Refining an antibody against a bacterial DUF4911 protein

The target is a small bacterial protein containing a DUF4911 domain. The antibody sits on a patch of strands, loops and helices where hydrophobic side chains lie among charged ones.

Target sequence: MATNCGTSETIKQRYRVDRSKIAFLRFIIEAYDGLAILTTLDSEAGFIELRIAPGCVRDVETILEDLEHDIMMEKVEI

Starting antibody Fv: VH: QVQLVQSGAEVKKPGSSVKVSCKASGGTSNALIISWVRQAPGQGLEYLGWISIYYGAKKYNEKFKGRVTITADKSTSTAYMELSSLRSEDTAVYYCAREEDIGSDDEPDGYWGQGTMVTVSS VL: DVVMTQSPLSLPVTLGQPASISCRSSQSLLFSDGNNYLYWFQQRPGQSPRRLIYKASNRASGVPDRFSGSGSGTDFTLKISRVEAEDVGVYYCMQEKQLPYTFGQGTKLEIK

Predicted complex (target, then binder):
Amino acid sequence: MATNCGTSETIKQRYRVDRSKIAFLRFIIEAYDGLAILTTLDSEAGFIELRIAPGCVRDVETILEDLEHDIMMEKVEI
Amino acid sequence: QVQLVQSGAEVKKPGSSVKVSCKASGGTSNALIISWVRQAPGQGLEYLGWISIYYGAKKYNEKFKGRVTITADKSTSTAYMELSSLRSEDTAVYYCAREEDIGSDDEPDGYWGQGTMVTVSS
Amino acid sequence: DVVMTQSPLSLPVTLGQPASISCRSSQSLLFSDGNNYLYWFQQRPGQSPRRLIYKASNRASGVPDRFSGSGSGTDFTLKISRVEAEDVGVYYCMQEKQLPYTFGQGTKLEIK
């Protein structure tokens, strides 16, 4: 995985996830230096926001597609 | 304990729109998610989508995307469902319900509104 | 969409006798966490639906112990060990593994 995809404005994507897995998801996503930052919007409802480095969206989505086998999550509109 | 109270019955003509409200009370949680489900007379249940009252996060059943609009007003703890371009097959009781946490091991709450009858006829 | 198929659609039962309702899904409802995302609801005449069973086999609070759920993957069963007059209504299975969440057609339980 490339860890430095771009330097322009971040891309925001939001998800509803299994709240018990937020810490694990954060650990995995942020292990890829410079790829994305996970912010918890509401831990009880399981809402998170990913601030993805420009040009890194496909890399992040590939990681999430792998994780969807083990973590219940869905992309949401806000 | 959360209570969900819906707006009253509506009679509409084909091609018009209807907006049903669902007011939540008895709870003060930012995590409140309201789903919308409908039931045509003598038929089963059909899921329309959900909204987070506080954050406005939402998801639609793709079958209805483009005709259904789900919104919320967090200051009044009220969710709304608007269905446009009404047809006779949209005649149904429309329910709001508290949405269960995704992936949670906890026992889900099962609170439903009383239902709103929407009749579409010429 | 995950198609949920119930049988029977009509279930006349003598008071005090057992009842059994089947629900089949077009896709497995078993997730890697070990849970089956299958739910049973009861709708009494003139009322909103209420949840009876969550995650295939767990009774919701306040549901009498004569109700039980079983099954895994694609085949699920709701059982009532001894039907009472208050059990009249329509029973639905529902899946919450994959959006859009979908319901079975319903099984109408009547006292014969």
């Amino acid at each position: 995985m490339a860890t430095n995809c771009g330097t322009s404005e971040t891309i925001k994507q939001r998800y509803r996830v299994d709240r018990s897995k937020i810490a694990f998801l954060r650990f995995i996503i942020e292990a890829y230096d410079g790829l994305a930052i996970l912010t918890t919007l509401d831990s009880e409802a399981g809402f998170i926001e990913l601030r993805i480095a420009p040009g890194c969206v496909r890399d992040v989505e590939t990681i999430l597609e792998d994780l969807e086998h083990d973590i219940m999550m869905e992309k949401v509109e806000i | 304990q959360v209570q969900l109270v819906q707006s009253g019955a509506e009679v509409k003509k084909p091609g018009s729109s209807v907006k049903v409200s669902c007011k939540a009370s008895g709870g003060t949680s930012n995590a409140l998610i309201i789903s919308w489900v409908r039931q045509a007379p003598g038929q089963g249940l059909e899921y329309l989508g959900w909204i987070s009252i506080y954050y406005g996060a939402k998801k639609y059943n793709e079958k209805f995307k483009g005709r259904v609009t789900i919104t919320a007003d967090k200051s009044t703890s009220t969710a709304y469902m608007e269905l446009s371009s009404l047809r006779s097959e949209d005649t149904a009781v429309y329910y709001c319900a508290r949405e269960e946490d995704i992936g949670s091991d906890d026992e889900p709450d099962g609170y439903w509104g009383q239902g709103t009858m929407v009749t579409v006829s010429s | 969409d995950v198609v949920m198929t119930q049988s029977p659609l009509s279930l006349p039962v003598t008071l005090g006798q057992p009842a059994s309702i089947s629900c089949r899904s077009s896709q497995s409802l078993l997730f890697s966490d070990g849970n089956n995302y299958l739910y049973w609801f009861q709708q009494r005449p003139g009322q909103s639906p209420r949840r009876l069973i969550y995650k295939a086999s767990n009774r919701a609070s306040g549901v009498p112990d004569r109700f039980s759920g079983s099954g895994s993957g694609t085949d699920f069963t709701l059982k009532i060990s001894r039907v009472e007059a208050e059990d009249v209504g329509v029973y639905y299975c529902m899946q919450e593994k994959q959006l859009p969440y979908t319901f079975g057609q319903g099984t109408k339980l009547e006292i014969k």

Numbering is sequential along each chain. Antibody residues carry VH or VL, and the rest belong to the target. All structures and binding effects here are predicted from computer models, not measured.

The starting design is our first lead. In its CDR-H2, VH W50 rests against target R16, F47 and V76, and VH A57 against F47 and I78. Does VH W50D + A57W make a weaker binder?

Prediction: Yes, weaker. No reliable pose emerges. Trading a large aromatic for a short acid probably strips hydrophobic packing, though either substitution could be responsible.

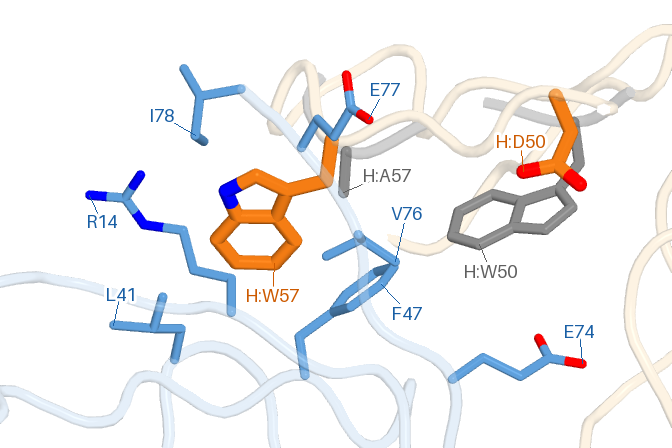
VH W50D + A57W near target F47, V76 and I78, with old side chains gray, new ones orange and target residues blue. Each close-up shows one of several predicted models, with close polar atoms joined by dashes; the text counts only contacts that most of the models share.

VH I33 touches R16 and F47, VH K58 pairs its backbone with E77, and VH I102 lies against R16, V17, M72, M73 and E74. Does VH I33V + K58I + I102T improve, impair or maintain binding?

Prediction: Likely impairs it greatly. The antibody cannot be placed with confidence, perhaps because both isoleucines give way to smaller, less hydrophobic residues.

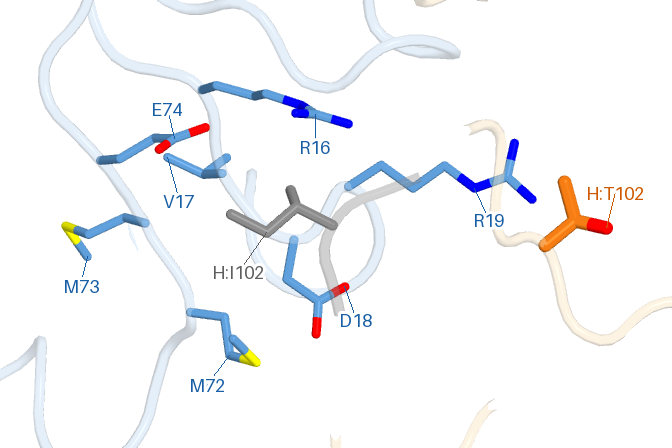
VH I102T laid onto the earlier pose, near target R16, V17 and M72.

VH I102 occupies that patch from CDR-H3, while VL D33 has no stable target contact. Would one expect VH I102W + VL D33K to bind less well?

Prediction: No, much better, and this becomes the current lead. Tryptophan meets the same residues as isoleucine and plausibly covers them more fully. VL K33 has no steady partner here, but its charge reversal may also contribute.

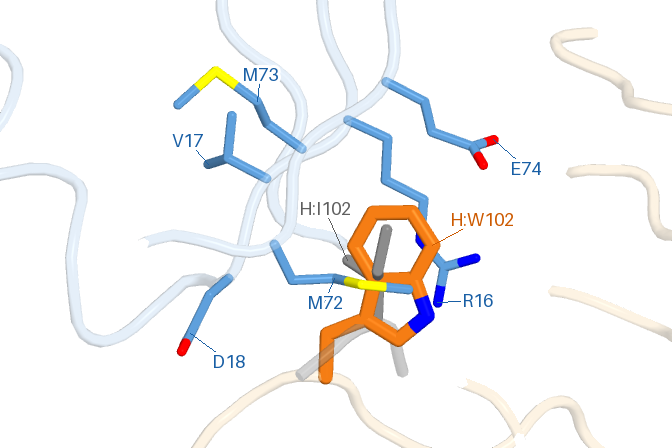
VH I102W among target R16, V17, M72, M73 and E74.

VH S104 only grazes D18 and S20. What is the impact of VH S104V on binding?

Prediction: Negligible, most likely, so the lead stays. Valine makes no lasting contact, suggesting that its hydrophobic surface has nothing to cover.

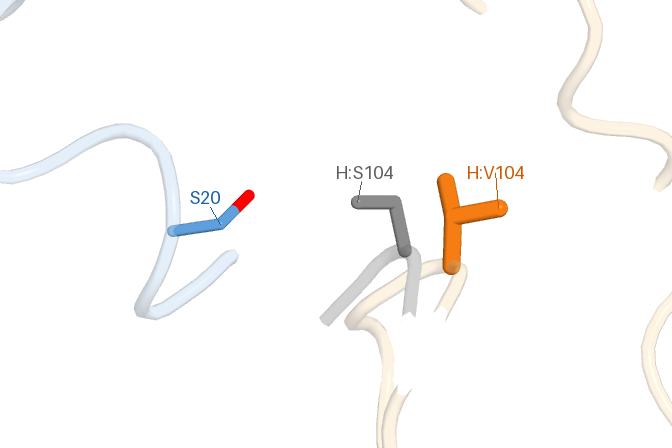
VH S104V beside target S20.

Next door, VH G103 just brushes D18. Does VH G103N weaken binding?

Prediction: Yes, it does. Asparagine reaches R19, but VH E100 loses its backbone hydrogen bond to R16 and VH D106 stops packing against R19. Glycine's small size or flexibility may let this loop sit closely.

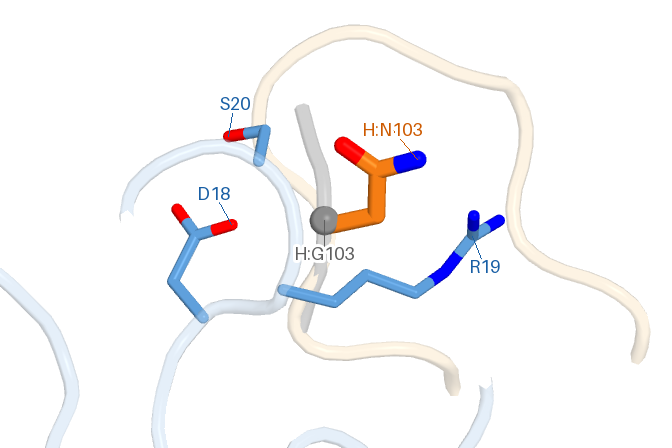
VH G103N near target D18, R19 and S20.

VH Y55 hydrogen-bonds to D42 and the L41 backbone and leans on D42, F47 and I78. VL K97 skims M72, and VL Y101 skims M72 and E74. Does VH Y55R + VL K97Y + VL Y101V improve, impair or maintain binding?

Prediction: Likely impairs it severely. There is no dependable pose to inspect. Losing the aromatic ring beside F47 is a plausible cause, but the VL substitutions cannot be excluded.

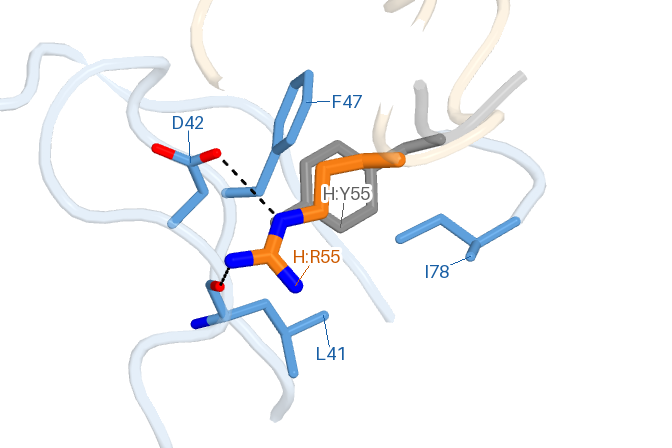
VH Y55R near target L41, D42, F47 and I78.

VH K59 lies along E74 and hydrogen-bonds to the K75 backbone. Would one anticipate weaker binding from VH K59H?

Prediction: No, better binding, making this the current lead. Histidine hardly reaches E74, so its own contacts do not explain the gain. Elsewhere, VH W102 gains a backbone hydrogen bond with R19, while VH D106 loses its R19 salt bridge and VH D101 approaches the like-charged E44.

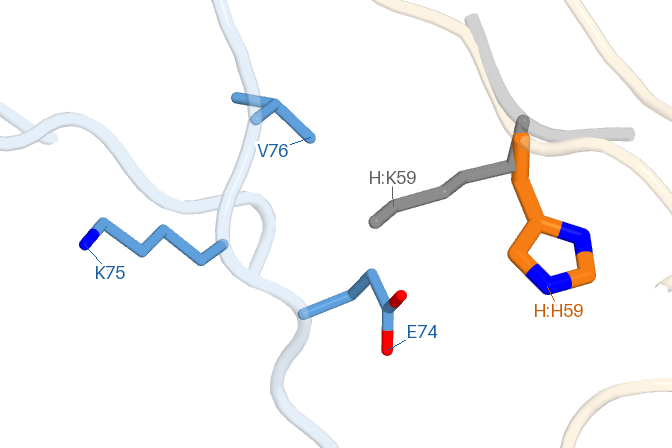
VH K59H beside target E74, K75 and V76.

VH A57 now contacts F47 and V76, VH H59 grazes E74, and VL F31 rests on M72. How would VH A57L + VH H59K + VL F31R affect binding?

Prediction: Positively, most likely, and all three carry forward into the current lead. Leucine keeps F47 and V76 and adds R14. The restored lysine forms a salt bridge with E74 and bonds to the K75 backbone, VL R31 stays on M72, and VH K58 regains the backbone pairing with E77 seen at the start. Fuller packing and these polar contacts may share the credit.

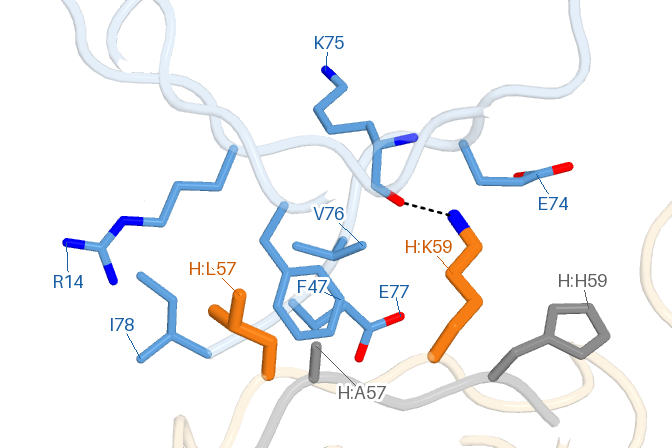
VH A57L + H59K near target R14, F47, E74, K75 and V76.

VH W50 still covers R16, F47 and V76, and VL R31 touches M72. Is VH W50A + VL R31L a weaker binder?

Prediction: Yes, far weaker. The pose becomes uncertain, as it did when aspartate replaced VH W50. That points toward a need for the large ring, although neither mutant changes it alone.

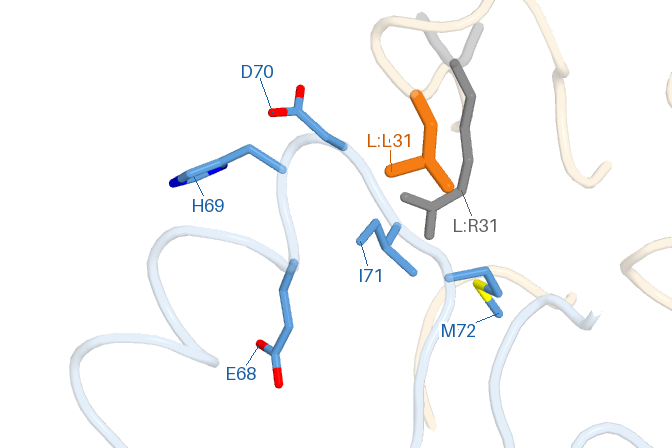
VL R31L near target H69, D70, I71 and M72.

VH I33 sits against R16 and F47. Does VH I33Y improve, impair or maintain binding?

Prediction: Likely impairs it sharply. Tyrosine keeps R16 and hydrogen-bonds to the A45 backbone, but loses F47, as do VH W50 and VH S52. VH K59 also loses its bond to K75. The bulky ring seems to push its neighbors off the target, costing more than a new hydrogen bond repays.

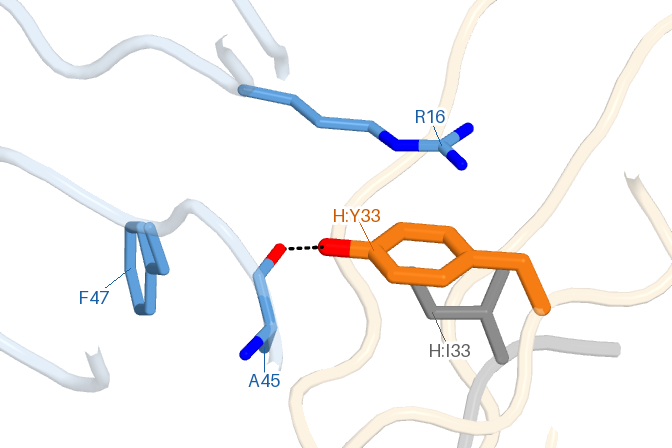
VH I33Y beside target R16, A45 and F47.

VH Y55 hydrogen-bonds to D42 and touches F47, VH L57 spans R14, F47 and V76, and VH S104 brushes R19. Should VH Y55F + L57V + S104W bind less well than the current lead?

Prediction: Yes, much less well. No convincing pose is found. Phenylalanine lacks the hydroxyl for bonding to D42, valine has less reach, and tryptophan may crowd the loop. Any of these could matter.

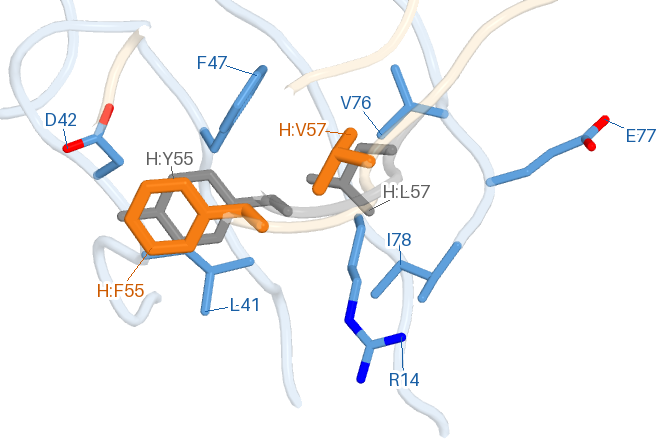
VH Y55F + L57V near target R14, D42, F47 and V76.

VH W102 now covers R16 through D18 and M72 through E74, with a backbone bond to R19, while VH L57 holds R14, F47 and V76. What is the effect of reverting both, with VH L57A + W102I?

Prediction: Strongly negative, most likely. The model settles on no clear pose. This suggests that at least one of the larger side chains matters, and that the VL substitutions alone cannot sustain the gains.

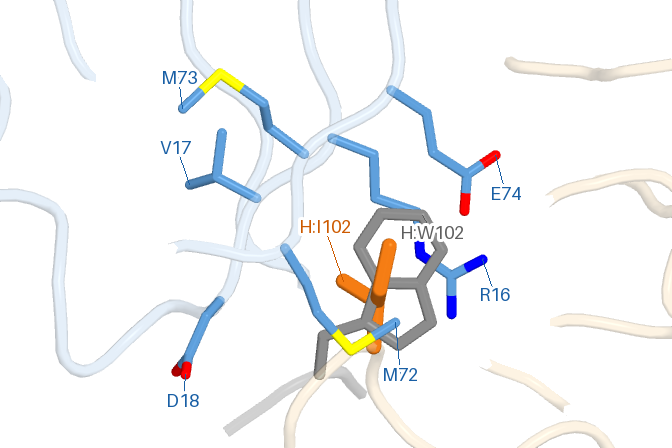
VH W102I among target R16, V17, M72 and E74.

VH S29 scarcely meets E44, VH L57 contacts R14, F47 and V76, and VL R31 lies on M72. Does VH S29V + VH L57Y + VL R31F weaken binding?

Prediction: Yes, it is weaker. VH V29 has no steady contact, but VH Y57 adds L41, I78 and a hydrogen bond to R14, and VL F31 spreads across H69 through M72. Those gains may be outweighed by losing the VH K59 salt bridge to E74 and the VH W102 backbone bond to R19.

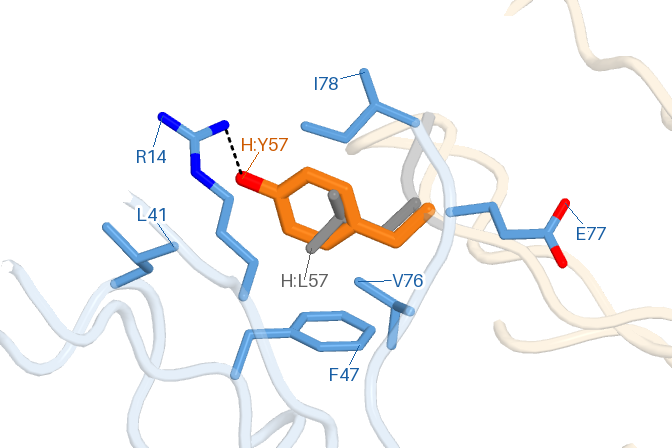
VH L57Y near target R14, L41, F47, V76 and I78.

VH Y55 engages D42 and F47, while VH K58 and VH E100 bond through their backbones to E77 and R16, respectively. Does VH Y55R + K58N + E100T improve, impair or maintain binding?

Prediction: Likely impairs it greatly. Both backbone bonds survive, and arginine forms a salt bridge with D42 while still touching F47. However, VH positions 58 and 60 stop packing against E77, and VH W102 loses its bond to R19. These changes only partly explain so large a drop.

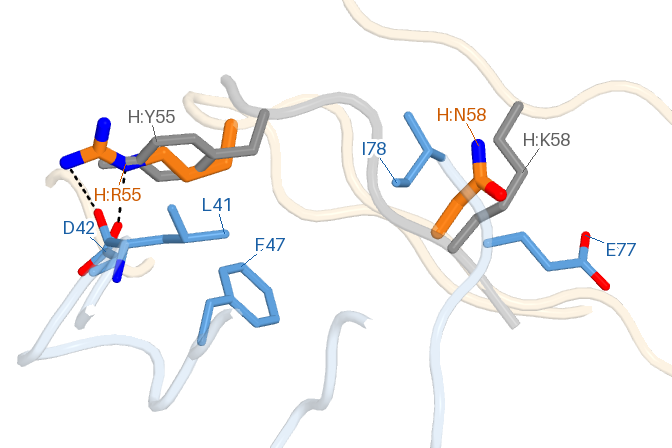
VH Y55R + K58N near target L41, D42, F47 and E77.

VH I33 and VH L57 both touch F47, the former also meeting R16 and the latter R14 and V76. Would one anticipate weaker binding from VH I33V + L57V?

Prediction: Yes, far weaker. Each side chain loses just one carbon, yet no trustworthy pose remains. The packing around F47 appears to need a close fit as well as hydrophobicity.

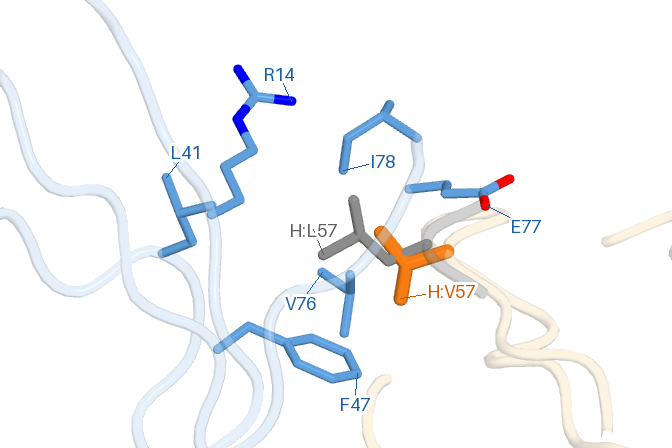
VH L57V near target R14, F47 and V76.

The best design overall carries VH A57L + I102W and VL F31R + D33K, and is predicted to bind far better than the start, with a confidently modelled interface.

Final sequence: VH: QVQLVQSGAEVKKPGSSVKVSCKASGGTSNALIISWVRQAPGQGLEYLGWISIYYGLKKYNEKFKGRVTITADKSTSTAYMELSSLRSEDTAVYYCAREEDWGSDDEPDGYWGQGTMVTVSS VL: DVVMTQSPLSLPVTLGQPASISCRSSQSLLRSKGNNYLYWFQQRPGQSPRRLIYKASNRASGVPDRFSGSGSGTDFTLKISRVEAEDVGVYYCMQEKQLPYTFGQGTKLEIK

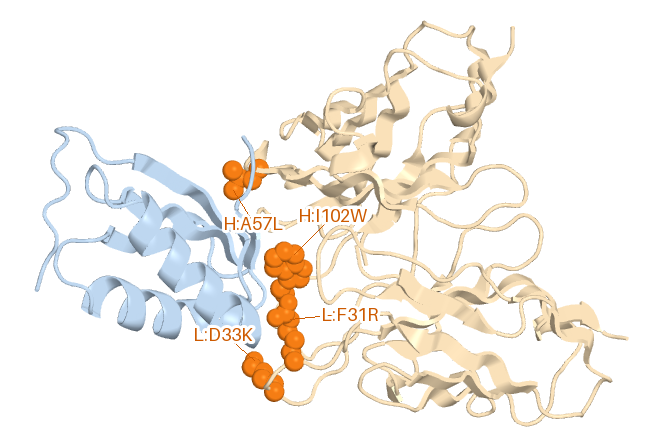
The final complex, with the target pale blue, the antibody pale orange and side chains that differ from the start as orange spheres.

The predictions favor a closely fitted hydrophobic cluster around target F47: isoleucine at VH 33, tryptophan at VH 50, leucine at VH 57, and a tyrosine at VH 55 that also bonds to D42. They favor tryptophan at VH 102, against the stretches around V17 and M72, followed by glycine. Several of these preferences rest on combined substitutions.

Around that core, the favored design pairs VH E99 and VH D101 with R16 and R19, and VH K59 and VH K65 with E74 and E77, though histidine also does well at VH 59. VL R31 rests on M72 and VL K33 hydrogen-bonds to S20, with their individual value unresolved. The predictions argue against shrinking the core side chains, crowding VH 33 with a ring, or gaining new contacts at the expense of the CDR-H3 backbone bonds to R16 and R19.